User: Which surface of the target does this nanobody cover? The target is a MarR family winged helix-turn-helix transcriptional regulator from Bacillaceae.

Target sequence: MDVNQSWGYQLSKIAQEMGESFAKELTNYELTSRDFGILSTIYNNESLTQKDIGLLLKVDRTTMVQLIDVLESKHLVKRVSNPNDRRANFIQITEEGLSILEKNQEKLEIYEKHVVSQMSADQKKVIHDIYHYLKKEEFDNE

Starting nanobody: DVQLQASGGGSVQAGGSLRLSCVASQNINFGYRSGWYRQVPGSQRERVALIHNRQIFYAGSVEGRFTISRDNAKNSIYLQMNNLKPEDSAVYYCRADDGQDYWGQGTQVTVSS

Expert: It covers a helix end and loop at target Y43 to S47, a strand at Q92 and I93, and the following turn and helix through E102. The binder uses mainly CDR2, plus CDR1 R33 and framework R47, which forms salt bridges with target E95 and E102. Numbering is sequential along each chain, not by an antibody scheme. All structures and binding effects here are computed, not measured.

User: Does N53D in the binder's CDR2 improve binding?

Expert: No, predicted binding is far worse. N53 hydrogen-bonds to the backbone of target Y43 and lies against E46. Aspartate, which may repel E46, leaves no reliable pose.

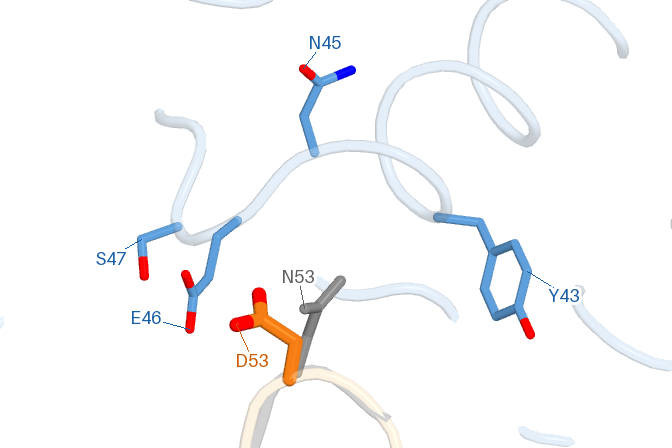
N53D overlaid on the earlier pose near target Y43 and E46, with the old side chain gray, the new orange and target residues blue. Here and below, any dashes link polar atoms that lie close in one sampled model; a bond that most other predictions lack is treated as absent in the text.

User: True or false: Y32P with R54S would favor binding.

Expert: True, as predicted, and this becomes the best design so far. CDR1 Y32 only grazes target E46, whereas proline nestles against N44, N45 and E46. S54 gives up arginine's salt bridge to E46 and hydrogen bond to S47. Binder L50 now reaches target L98 and H52 reaches I42, while N53 loses its bond to Y43. Neither mutation can be credited alone.

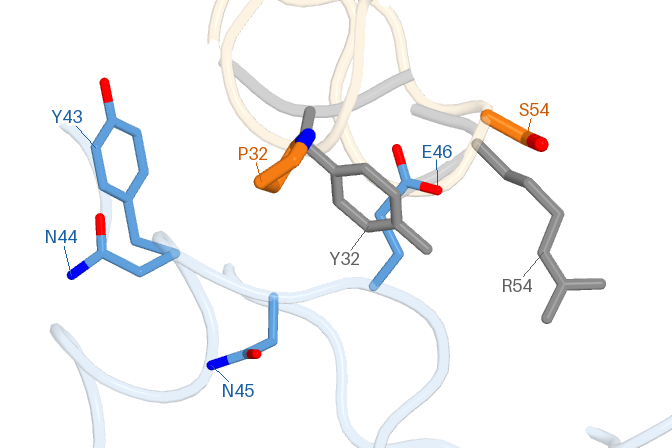
Y32P and R54S near target Y43 to E46, with the old binder overlaid on the new pose.

User: How does the G31M variant compare in affinity with the best design so far?

Expert: Its predicted affinity falls far short. CDR1 G31 just brushes target E46, and methionine yields no dependable complex, perhaps because it is too bulky.

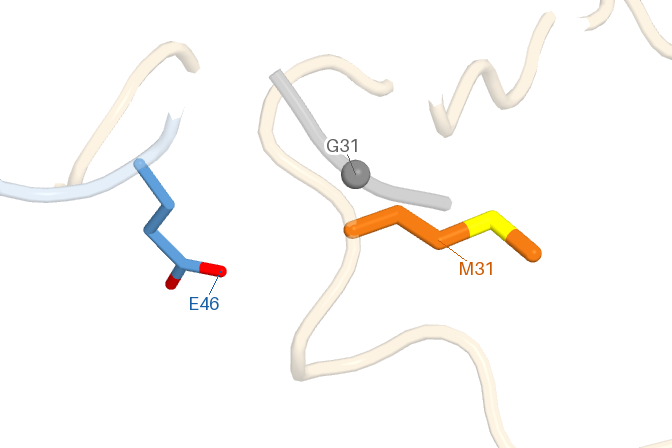
G31M beside target E46.

User: With F57Y, would the complex be more or less stable?

Expert: Less stable, in the prediction. CDR2 F57 rests on target I93, T94, E95 and L98. Tyrosine adds a hydrogen bond to the I93 backbone but loses T94 and E95, so its hydroxyl may shift a well-seated ring.

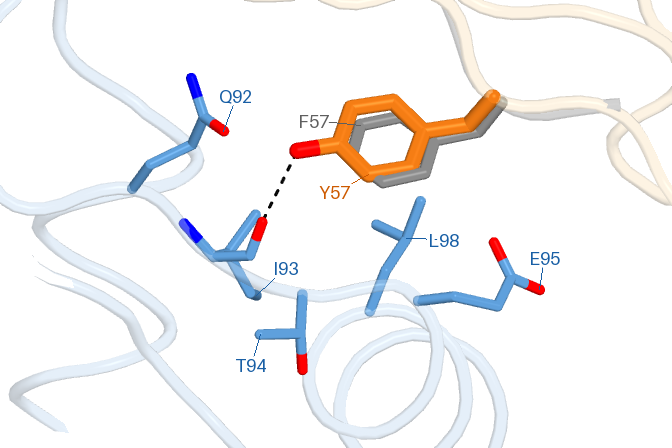
F57Y against target Q92 to E95 and L98.

User: Does N53D improve binding with P32 and S54 present?

Expert: Yes, predicted binding improves, and D53 is carried forward. N53 here touches target E46 and hydrogen-bonds to Q92 and the S47 backbone. Aspartate keeps all this and also packs against Q92, despite the like charge on E46. Its altered surroundings may explain the reversal from the earlier result.

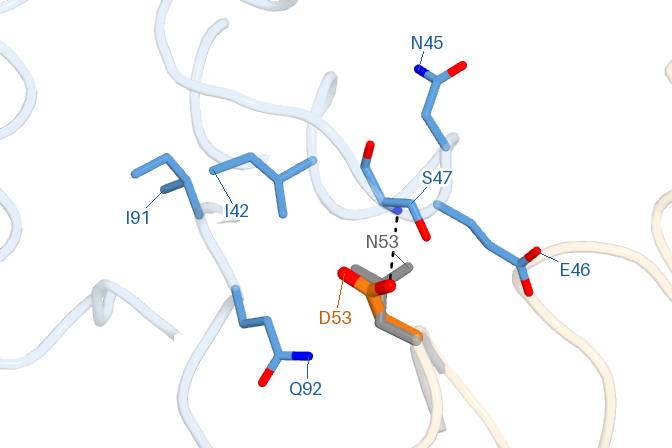
N53D among target E46, S47 and Q92.

User: True or false: D53E would favor binding.

Expert: False; it is predicted to disfavor binding strongly, with no clear pose. The charge is unchanged, so the extra methylene probably spoils aspartate's fit among target E46, S47 and Q92.

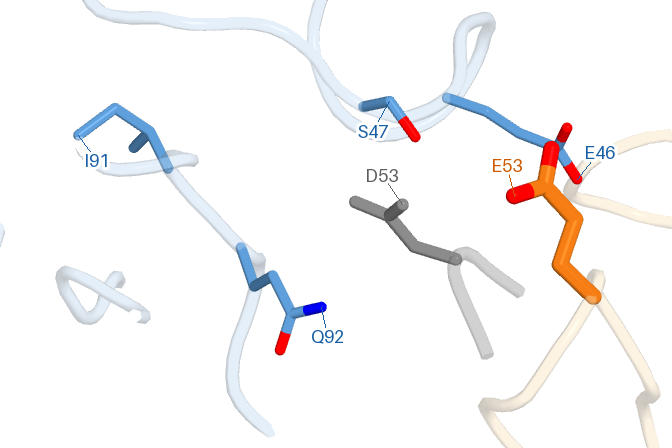
D53E overlaid on the earlier pose near target E46, S47 and Q92.

User: How does R33I compare with the best design so far?

Expert: Computed affinity is far lower. Binder R33 lies along target Y43 and N44 and hydrogen-bonds to N44. Isoleucine's side chain cannot make that bond, and the placement becomes uncertain.

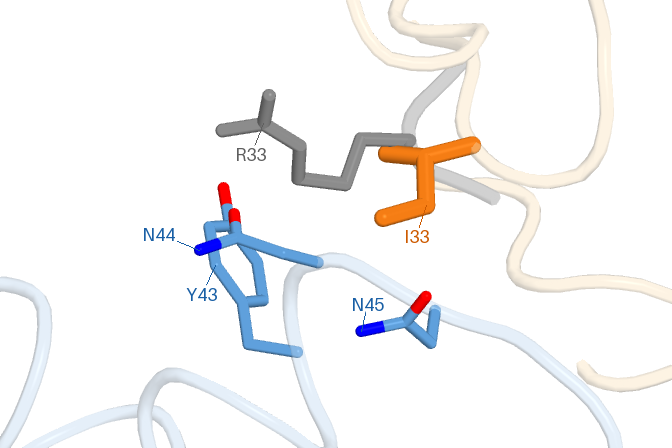
R33I overlaid on the earlier pose beside target Y43 to N45.

User: Would D53Q make the complex more or less stable?

Expert: Less stable, as modelled. Glutamine still touches target E46 but bonds to the I42 and N45 backbone instead of S47 and Q92. Binder P32 loses target N44, and H52 its bond to N45. Again, extra length seems unwelcome.

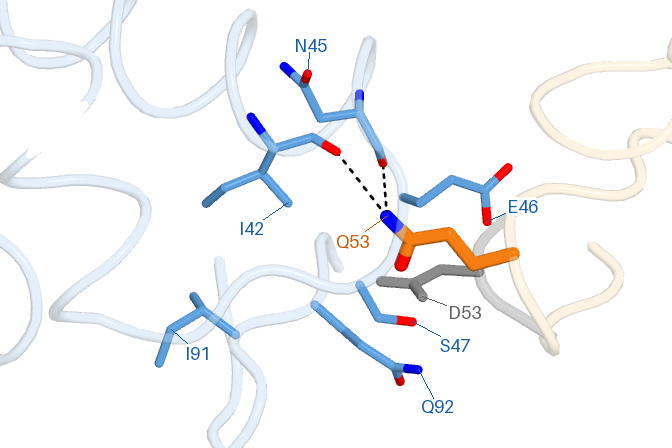
D53Q among target I42, N45, E46, S47 and Q92.

User: Does R33K improve binding?

Expert: Yes, it is predicted to, giving a new best design so far. Lysine keeps the positive charge, the packing on target Y43 and N44 and the hydrogen bond to N44. These unchanged contacts don't explain the gain.

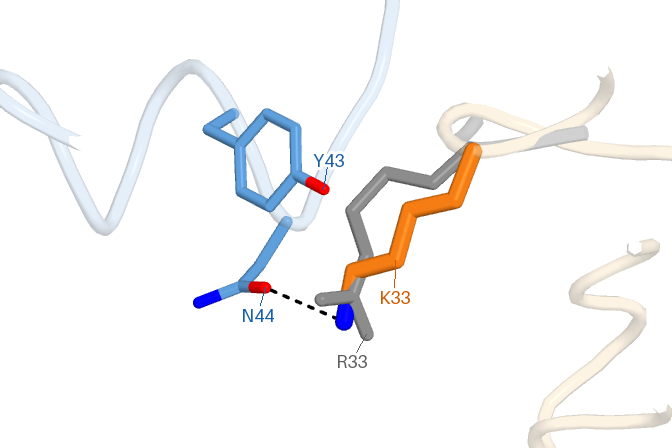
R33K beside target Y43 and N44.

User: True or false: P32N with D53R would favor binding.

Expert: False; predicted binding drops sharply. N32 loses proline's hold on target N44 to E46. R53 touches N45 and E46 and bonds to the N44 backbone, abandoning S47 and Q92 without forming a salt bridge. Binder K33, L50 and H52 also lose contacts. Either mutation could be responsible.

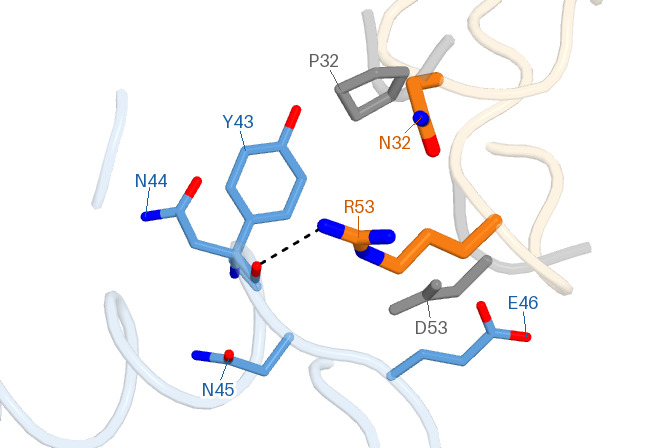
P32N and D53R near target Y43 to E46, with the old binder overlaid on the new pose.

User: Where does Q55R stand against the best design so far?

Expert: Far below it in predicted affinity. CDR2 Q55 hydrogen-bonds to target K78, Q92 and the I93 backbone. Arginine gives no trustworthy pose, possibly because it is longer and brings positive charge toward K78.

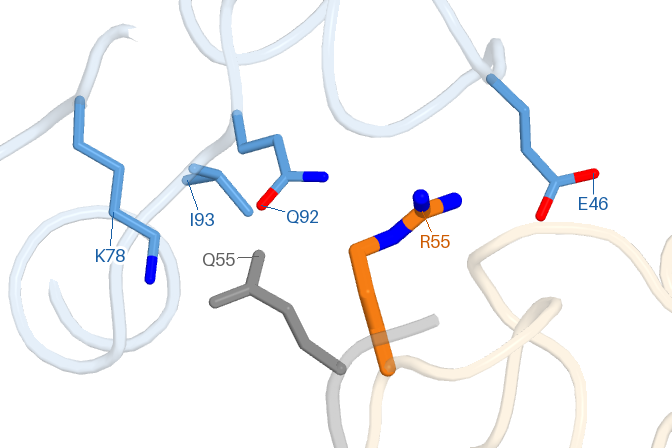
Q55R overlaid on the earlier pose near target K78, Q92 and I93.

User: With K33L, is the complex more or less stable?

Expert: Much less stable, by prediction, with no settled arrangement. Leucine lacks the amine that can bond to target N44, suggesting that nonpolar packing is not enough here.

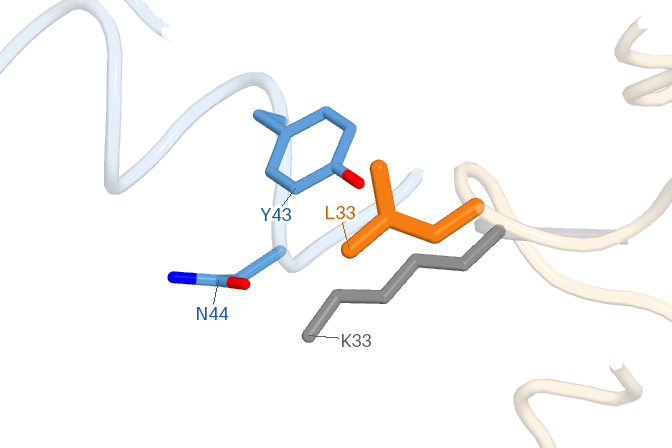
K33L overlaid on the earlier pose beside target Y43 and N44.

User: Does K33M with H52R improve binding?

Expert: No, computed binding is far worse and the pose unresolved. Methionine removes lysine's amine near target N44. Arginine replaces a compact CDR2 ring that packs against I42 and Y43 and bonds to the backbone of I42, Y43 and N45. Either loss might suffice.

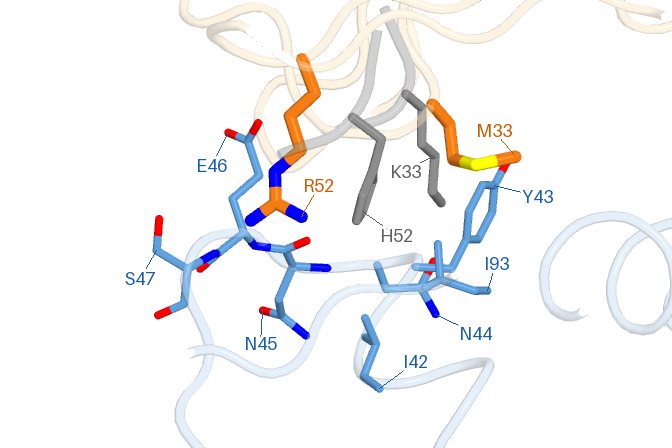
K33M and H52R overlaid on the earlier pose near target I42 to S47.

User: True or false: P32E with F57P would favor binding.

Expert: False; the prediction strongly disfavors it and finds no convincing pose. Glutamate puts negative charge where proline meets target E46, while P57 removes the aromatic ring covering I93 to E95 and L98. Their effects cannot be separated.

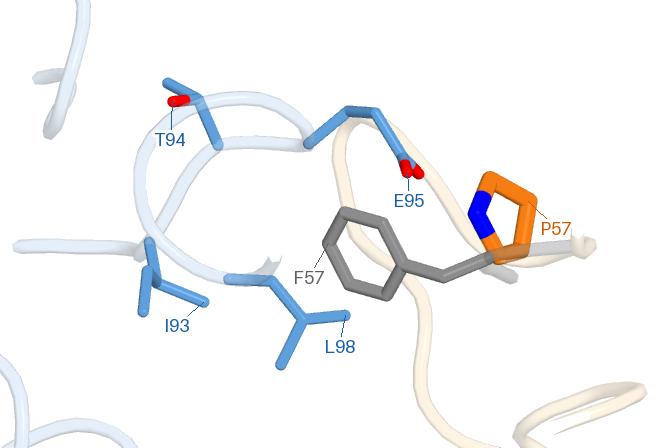
F57P overlaid on the earlier pose near target I93 to E95 and L98.

User: How does K33M with L50I compare with the best design so far?

Expert: Its modelled affinity is far lower, and its placement doubtful. Methionine again cannot supply the bond to target N44, and isoleucine branches closer to the backbone where CDR2 L50 meets target L98. L50I's own effect is unknown.

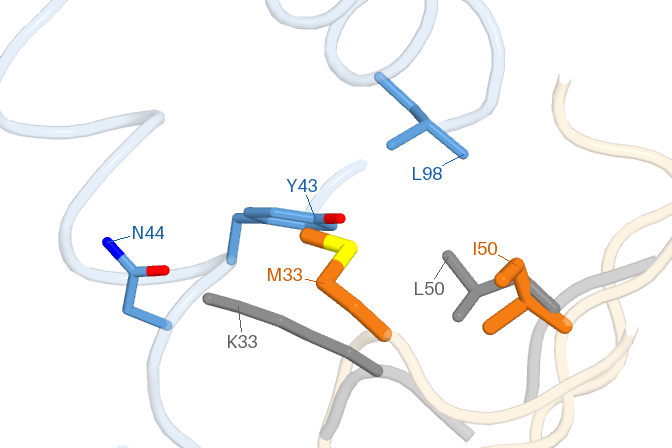
K33M and L50I overlaid on the earlier pose near target Y43, N44 and L98.

User: Would G31S make the complex more or less stable?

Expert: About equally stable in the prediction, so G31 stays. Like glycine, the small serine only skims target E46. Binder K33 trades its packing on N44 for a hydrogen bond to the Y43 backbone.

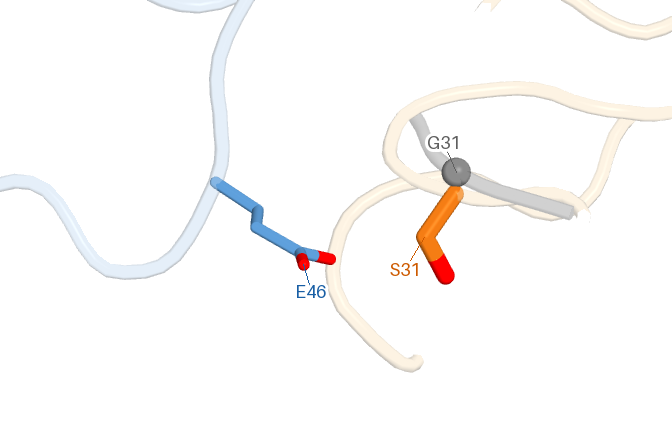
G31S beside target E46.

User: Does K33V improve binding?

Expert: No, predicted binding is much worse, without a well-defined complex. Valine is short and nonpolar, so it probably replaces neither lysine's reach along target Y43 nor its bond to N44.

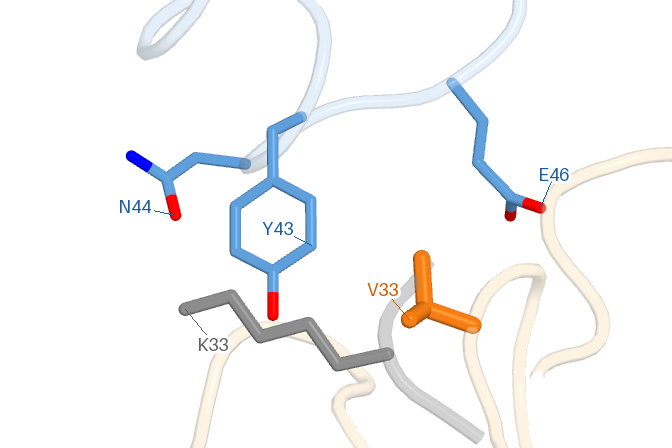
K33V overlaid on the earlier pose near target Y43, N44 and E46.

User: True or false: G31S with L50S would favor binding.

Expert: False; predicted binding suffers greatly and no credible pose emerges. G31S alone, at the edge of target E46, is neutral. That points to L50S, which removes a hydrophobic partner for target L98.

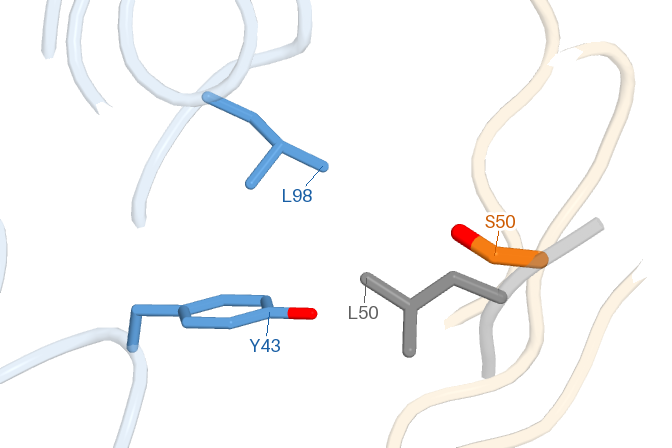
L50S near target Y43 and L98.

User: Which design is best overall?

Expert: The one carrying Y32P, R33K, N53D and R54S. It is predicted to bind far better than the starting nanobody, with moderate confidence in its interface.

Final sequence: DVQLQASGGGSVQAGGSLRLSCVASQNINFGPKSGWYRQVPGSQRERVALIHDSQIFYAGSVEGRFTISRDNAKNSIYLQMNNLKPEDSAVYYCRADDGQDYWGQGTQVTVSS

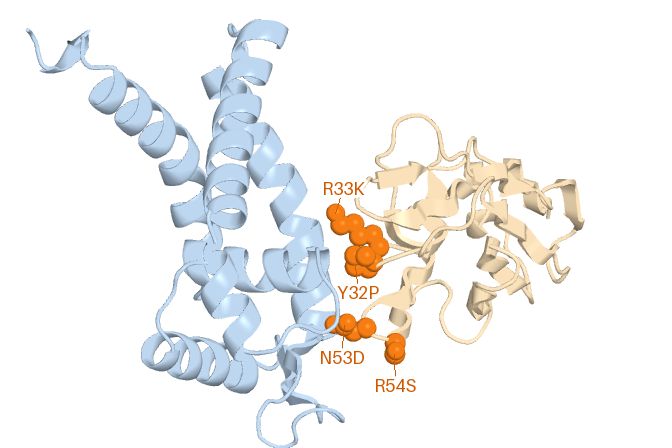
The final complex, with the target pale blue, the binder pale orange and the mutated side chains as orange spheres.

User: What does this target want from a binder?

Expert: Along target I42 to S47, the predictions favor a small residue at binder position 31, proline at 32 (introduced together with S54) and a long, positive hydrogen-bond donor at 33, preferably lysine. H52 supplies bonds to the target backbone. Position 53 favors a short polar side chain, with aspartate preferred only in the design carrying P32 and S54.

On the strand and following helix, they favor neutral, hydrogen-bonding Q55 at target K78 and Q92, and hydrophobic L50 and F57 at target L98. Binder R47 pairs with target E95 and E102, and CDR3 R95 bonds to target Y43, though no variant probes either.

They disfavor bulk at binder position 31, nonpolar residues at 33, longer side chains at 53, arginine at 55, tyrosine at 57 and probably serine at 50.